Engineer: An arginine sits on a helix of our target, a DUF4258 domain-containing protein from Hymenobacter, with a histidine and another arginine nearby. The binder is a nanobody, numbered sequentially along its chain.

Target: MFNCRSVEVKAHAAQRMYERDISRAEVEFVLLNGQVIIEYLNDEPLPSFLLLAFPHGRPIHLLVGHDASTHHCALITVYQPDPKIWSDDFTKKLSSL

Starting nanobody: QVQLVESGGGLVQAGGSLRLSCAASERKSSFDAMGWFRQAPGKEREFVAAIILYSDRTDYADSVKGRFTISRDNNKNTISLQMNSLKPEDTAVYYCAALKYPDGDYSDDDFDHWGQGTQVTVSS

Predicted starting complex, target first:
Amino acid sequence: MFNCRSVEVKAHAAQRMYERDISRAEVEFVLLNGQVIIEYLNDEPLPSFLLLAFPHGRPIHLLVGHDASTHHCALITVYQPDPKIWSDDFTKKLSSL
Amino acid sequence: QVQLVESGGGLVQAGGSLRLSCAASERKSSFDAMGWFRQAPGKEREFVAAIILYSDRTDYADSVKGRFTISRDNNKNTISLQMNSLKPEDTAVYYCAALKYPDGDYSDDDFDHWGQGTQVTVSS
Repeated sequence: MFNCRSVEVKAHAAQRMYERDISRAEVEFVLLNGQVIIEYLNDEPLPSFLLLAFPHGRPIHLLVGHDASTHHCALITVYQPDPKIWSDDFTKKLSSL
Repeated sequence: QVQLVESGGGLVQAGGSLRLSCAASERKSSFDAMGWFRQAPGKEREFVAAIILYSDRTDYADSVKGRFTISRDNNKNTISLQMNSLKPEDTAVYYCAALKYPDGDYSDDDFDHWGQGTQVTVSS
């Protein structure tokens, strides 16, 4: 479970939720139940983490910036992963090799 | 800081071909996608083509499909745009751009880093 004491929905993430019909409840489900599948520890301004969960059985990726000192979470983007560029379980980026 | 450097622009007659290149300085694959946008005078910058760097998936604007081919150099942080059957309407400044988190769309506000651009002029 990803530990968020506060949550900011960045404008980009909010736009993607609207465009892709991804509800606040689904995003909350991913925050609470999601598996961290990739860590981007060198990201600026905060390290970020890609979470995967299956609210209502559909795969959702949620990218979260996390401030470990305050437990602030910034929601950067959200999408349904494309099976043409992600593995069958959506945990790994597909390589051409 | 990543720098993107475009090359290969120039003047070409309609029906001709041109190959653009874009190199990312000193960064190893912190970006999952790279692509090309273009901006003609008085117009908004528009998407041209993109490639997912860890796969061979490519995407193109409808206006360039069948004429332009994006590719990556398998040994380098470099992408290329082969532009064939060029038209005067292809005249623009072409920008290379890099995207850390491709999420299924290629709007210009998703791209994190941009080159300074290279001019392509297609004379009739």

How do they meet?

Analyst: Every structure and binding effect here is a computed estimate, awaiting experimental confirmation. CDR3 reaches the target's helical H12, R16 and R20 and the strand residues Y40, L63 and Y79. CDR2 lies against target loop residues I85 and K93 through S96.

Engineer: The first trial is S107→N, in CDR3. What happens?

Analyst: It is predicted to be beneficial and becomes the incumbent, the best design so far. Serine grazes target R16, while asparagine also brushes Q15. Binder D103 shifts its packing from target R20 to R16. These small changes do not clearly explain the gain.

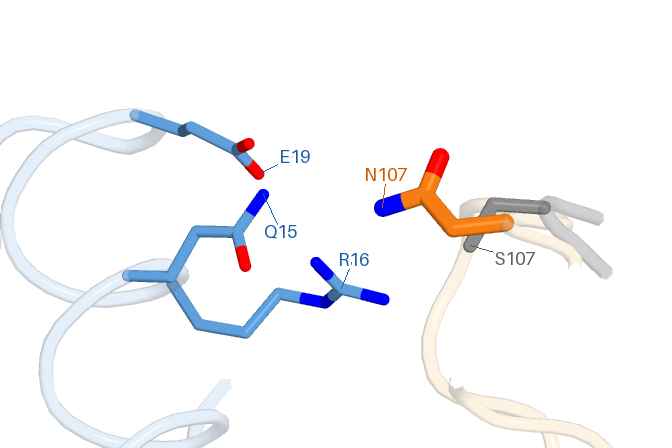
S107→N beside target Q15, R16 and E19, with the old side chain gray, the new one orange and the target blue. Each close-up shows one of several predicted models, with close polar atoms joined by dashes; the text goes by what most predictions agree on, which may be fewer bonds.

Engineer: What about D56→G in CDR2, with L99→I and P102→F in CDR3?

Analyst: Predicted affinity rises, and all three carry forward. Proline hardly reaches target Y79, whereas phenylalanine rests against target I85, a natural hydrophobic partner. Position 56 still skims target S96, and 99 makes no lasting contact. The new packing may be responsible, but it is not tested alone.

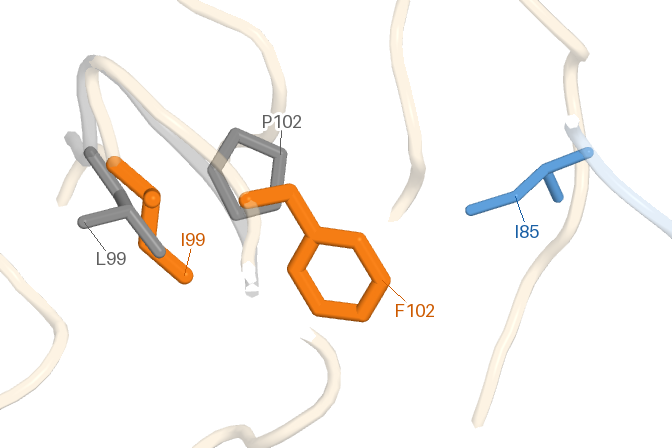
P102→F and L99→I, with target I85.

Engineer: And Y54→K, S55→E and R57→K, all in CDR2?

Analyst: Predicted binding is far weaker, with no reliable pose. In the incumbent, Y54 lies against target K93, the backbone of 55 hydrogen-bonds to target S96, and R57 pairs with target D82. Swapping a ring for lysine beside another lysine plausibly costs packing and adds repulsion.

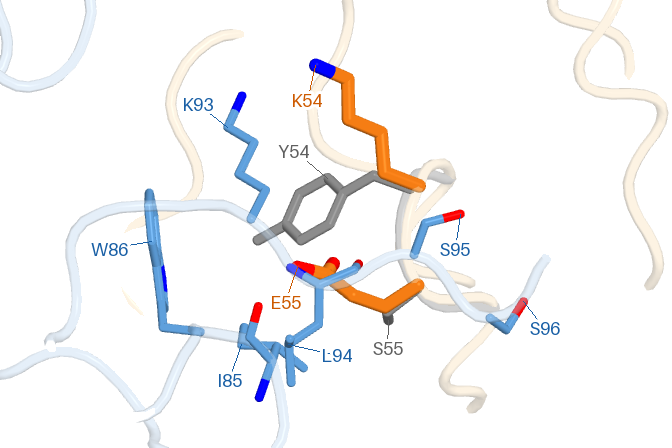
Y54→K and S55→E laid onto the earlier pose, near target K93 and S96.

Engineer: Suppose Y54→K comes with S55→N and R57→E instead?

Analyst: This too is a much poorer predicted binder, without a dependable placement. Glutamate at 57 would put an acid near target D82. The shared lysine at 54 is suspect, though both trials also change its neighbors.

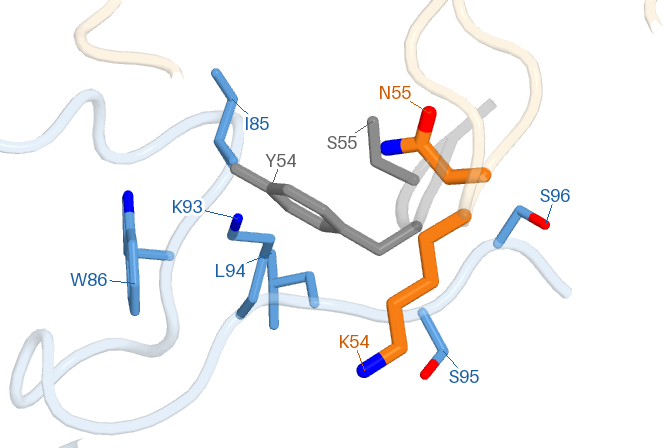
Y54→K and S55→N, with target I85, K93 and S96.

Engineer: How does S55→N fare with D110→V in CDR3?

Analyst: The pair is predicted to impair binding, so the incumbent stays. Asparagine settles against target S95 and L97, but the backbone hydrogen bond to S96 goes. Valine gives up the salt bridge to target R16, only grazing it and H12. Either change could be costly.

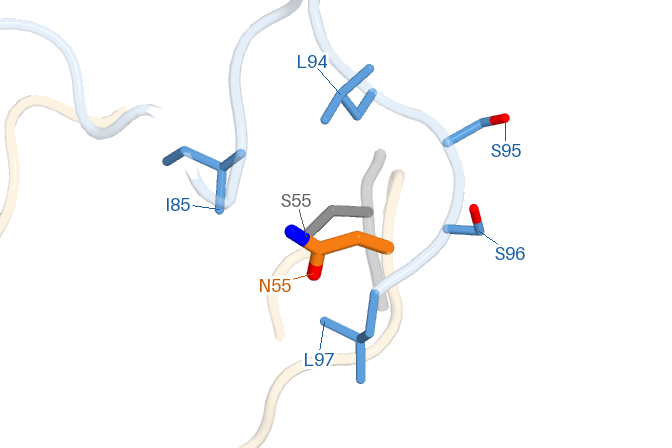
S55→N among target S95, S96 and L97.

Engineer: What does G104→T do in CDR3?

Analyst: It is predicted to be strongly deleterious, and no credible pose emerges. Glycine makes only glancing contact with target R20, so lost contacts explain little. Threonine branches right beside the backbone, which may crowd this loop or distort its shape.

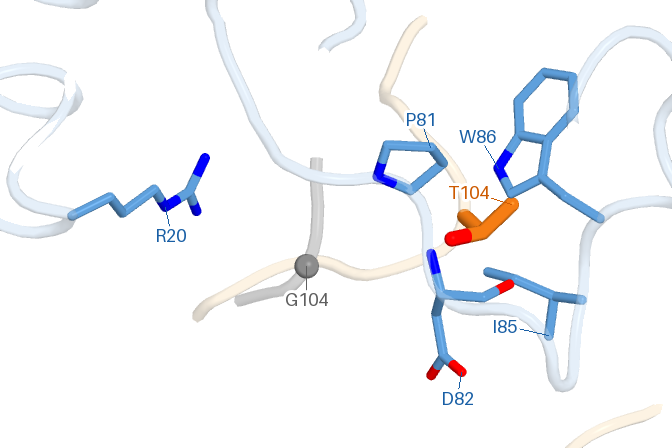
G104→T laid onto the earlier pose, near target R20, P81 and D82.

Engineer: Next, R57→I with D110→S?

Analyst: Predicted binding is stronger, making this the incumbent. Isoleucine abandons the salt bridge to target D82 and lightly touches K84 and I85. Serine trades the salt bridge with target R16 for a hydrogen bond, which valine could not offer. Neither charge pair seems essential, though the source of the gain is unclear.

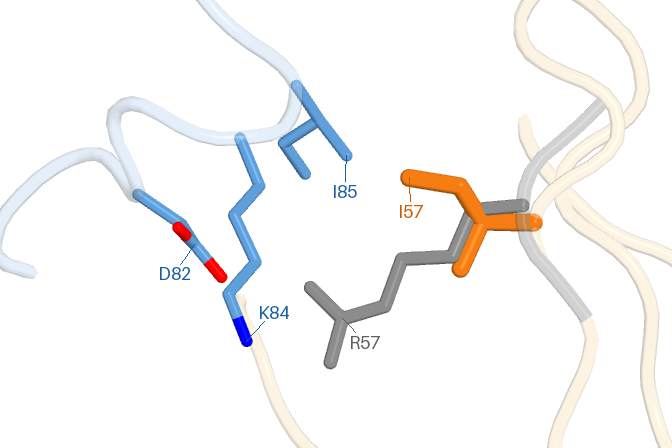
R57→I beside target D82, K84 and I85.

Engineer: What of D32→L in CDR1, together with Y54→D and D109→E?

Analyst: Predicted affinity falls sharply, leaving no trustworthy pose. Leucine cannot keep D32's salt bridge to target K93, and aspartate lacks the ring that Y54 lays against that lysine. Binder D109 pairs with target R16, and glutamate lengthens its reach. Disturbing both partners of K93 is a plausible cause.

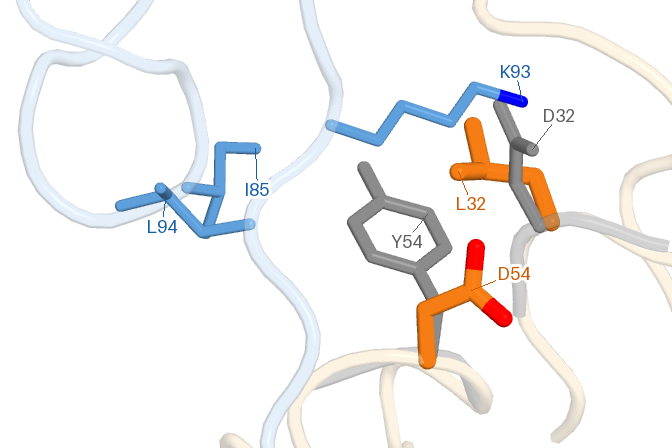
Y54→D and D32→L laid onto the earlier pose, near target I85, K93 and L94.

Engineer: And K28→T, also in CDR1?

Analyst: It is predicted to be neutral and is not kept. Neither side chain makes sustained contact with the target, which fits the indifference.

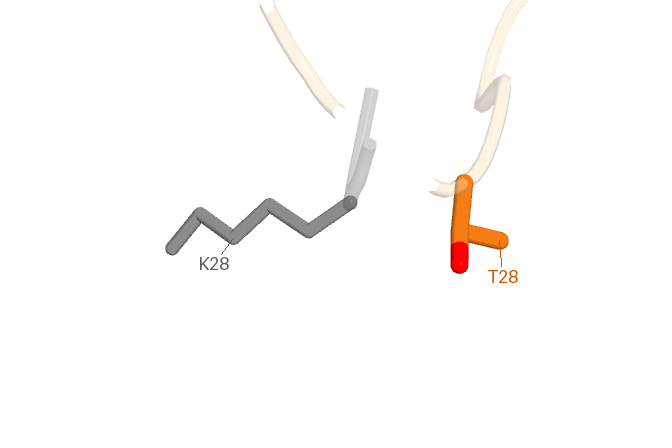
K28→T with the old binder laid onto the new pose and no target residue close enough to draw.

Engineer: How about D32→E with N107→W?

Analyst: The pair is predicted to impair binding severely, despite new contacts. Glutamate keeps the bridge to target K93 and hydrogen-bonds to Y40, while tryptophan leaves target R16 to lean on E19. Elsewhere, binder I52 loses target I85, Y54 loses its backbone bond to target S96, and D103 loses target H12. Binder D109 also nears the like-charged E19. The larger side chains may unseat the surrounding interface.

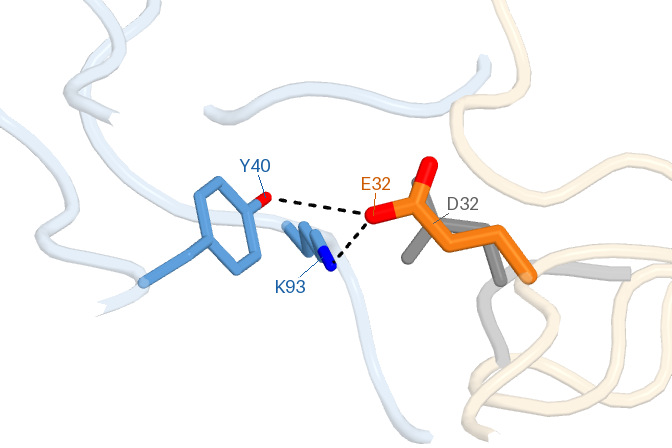
D32→E with target Y40 and K93.

Engineer: Binder D105 sits near the target's acidic E19. What does D105→N do?

Analyst: Predicted binding is weaker, and the mutation is dropped. Aspartate forms salt bridges with target R16 and R20, which asparagine merely brushes. Binder D103 also stops packing against target T77. Attraction to the arginines apparently outweighs repulsion from E19.

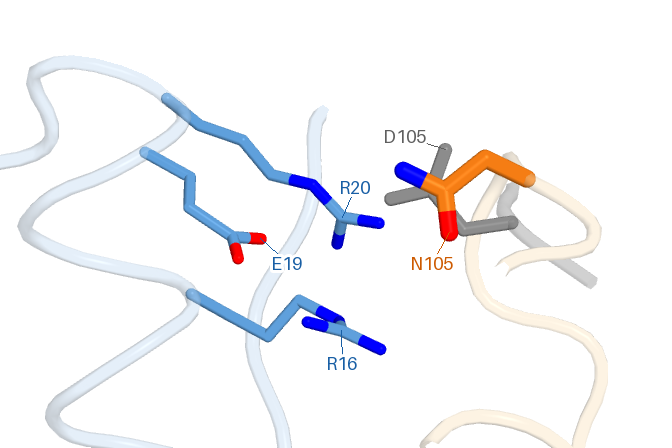
D105→N beside target R16, E19 and R20.

Engineer: What follows from G56→D with D103→P?

Analyst: Predicted affinity drops steeply, and the binder cannot be placed reliably. Position 56, which only skims target S96, regains its starting residue. D103, however, hydrogen-bonds to target H12 and T77, bridges R16 and R20, and rests on Y79. Proline has no carboxylate for that network, making it the likelier cause.

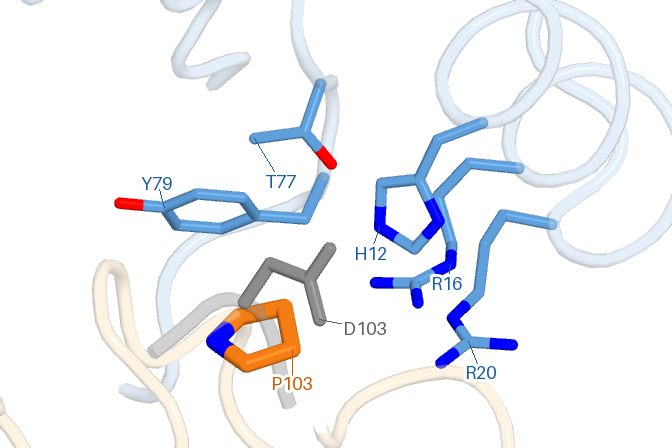
D103→P among target H12, R16, R20, T77 and Y79.

Engineer: And Y101→E by itself, in CDR3?

Analyst: It is a far poorer predicted binder, and the pose moves. Tyrosine nestles against target Y40 and L63 and hydrogen-bonds to D43 and S48. Glutamate instead bonds to target Y40 and Y79, pairs with K93 and lies against L50 and L63. A charge probably suits this largely hydrophobic patch poorly, even with new partners.

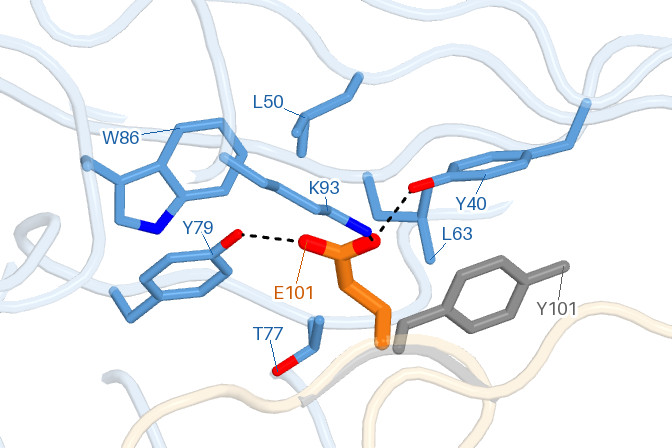
Y101→E with target Y40, L50, L63, Y79 and K93.

Engineer: What about Y101→F, alongside S55→D and F102→E?

Analyst: The combination is predicted to be highly deleterious, with no convincing pose. Phenylalanine keeps the ring but lacks the hydroxyl for target D43 and S48. Glutamate replaces the ring resting on target I85, and 55, whose backbone bonds to target S96, becomes charged. The hydroxyl's own worth remains unresolved.

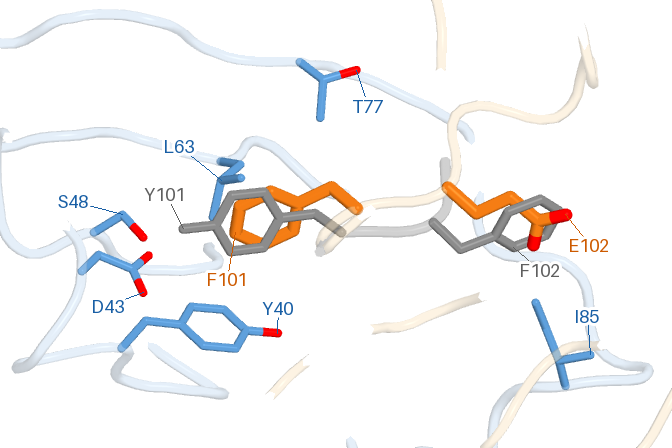
Y101→F and F102→E laid onto the earlier pose, near target D43, S48 and I85.

Engineer: Then F102→L, G104→A and D105→Y?

Analyst: Predicted binding is much weaker, in a displaced pose. Leucine still meets target I85, and alanine grazes D82 instead of R20, but tyrosine forfeits the arginine salt bridges with no steady replacement. Binder I52, Y54 and Y101 lose contacts with target I85, S96 and S48, respectively. Losing the charge at 105 probably contributes, as it does with asparagine.

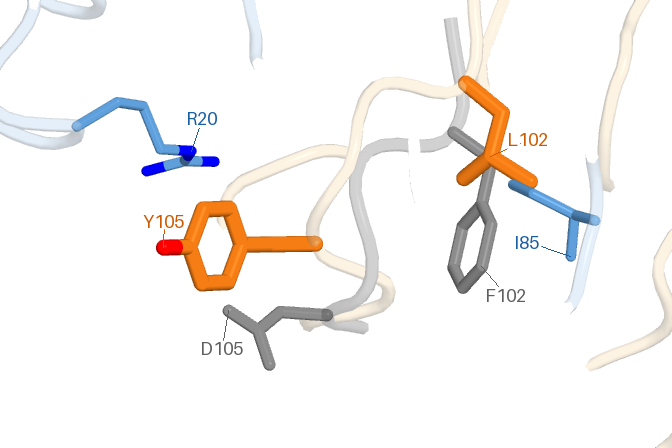
D105→Y and F102→L with target R20 and I85, the old binder laid onto the new pose.

Engineer: How do I57→V and G104→E compare?

Analyst: Predicted affinity is essentially unchanged, so the incumbent stands. Valine and binder Y54 now pack against target I85. Glutamate lies along target Y79, P81 and D82 and hydrogen-bonds to D82's backbone, though their like charges may offset this. Position 104 can therefore hold a side chain, suggesting threonine's problem is shape rather than size.

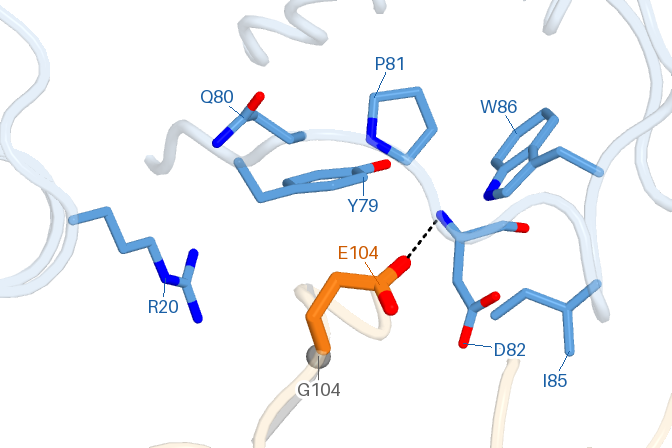
G104→E beside target Y79, P81 and D82.

Engineer: And S29→V in CDR1, with S55→I?

Analyst: They are predicted to improve binding, and both join the incumbent. Position 29 has no persistent target contact either way. Isoleucine exchanges the backbone hydrogen bond to target S96 for packing against I85 and L94. That hydrophobic match is the likelier source of the gain, although it is not isolated.

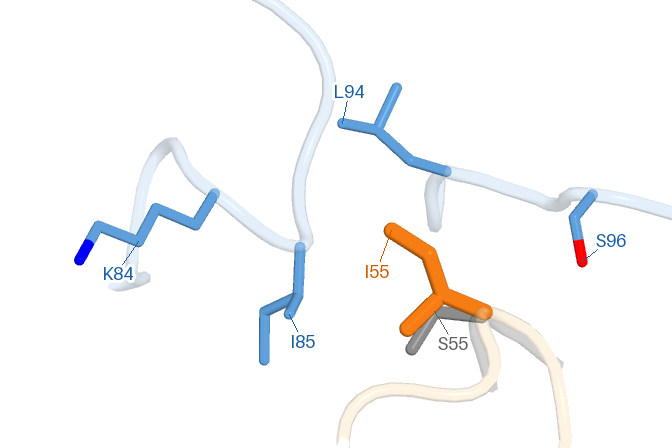
S55→I with target I85, L94 and S96.

Engineer: What happens with D103→W and D109→L?

Analyst: Predicted affinity falls a long way, no pose is reliable, and both are discarded. Each removes a salt bridge to target R16. Tryptophan also brings a bulky ring where a small acid links target H12, R20 and T77, probably a poor fit in both size and charge.

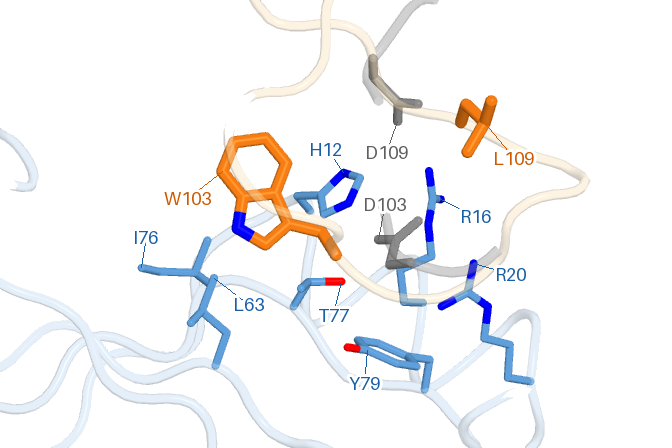
D103→W and D109→L laid onto the earlier pose, near target H12, R16, R20 and T77.

Engineer: Which design comes out best overall?

Analyst: The one carrying S29→V, S55→I, D56→G, R57→I, L99→I, P102→F, S107→N and D110→S. It is a far better predicted binder than the start, with a confidently modelled interface.

Final nanobody: QVQLVESGGGLVQAGGSLRLSCAASERKVSFDAMGWFRQAPGKEREFVAAIILYIGITDYADSVKGRFTISRDNNKNTISLQMNSLKPEDTAVYYCAAIKYFDGDYNDDSFDHWGQGTQVTVSS

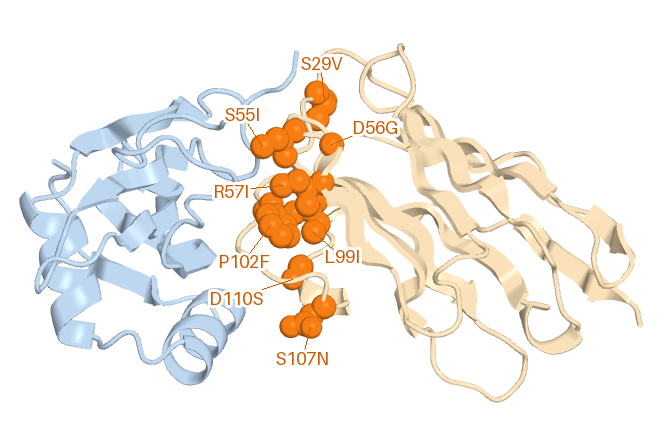
The final complex, target pale blue and binder pale orange, with side chains that differ from the start as orange spheres.

Engineer: So what does this target want from a binder?

Analyst: The predictions favor acids facing the target's basic helix: binder D103 among H12, R16, R20 and T77, supported by D105 and D109, with a small polar residue sufficing at 110. They favor tyrosine at 101 against target Y40 and L63, and hydrophobic side chains at 52, 55 and 102 around target I85. The best design also keeps binder D32 and Y54 on target K93, K100 paired with target D43, and framework R72 bonded to target S96.

They disfavor removing the charge at 105, an acid at 101 and threonine at 104. On the weaker evidence of combined mutations, they also disfavor replacing D103, charges at 54 or 102, and enlarging 32 and 107 together. Extra contacts offer little when established ones are lost to make them.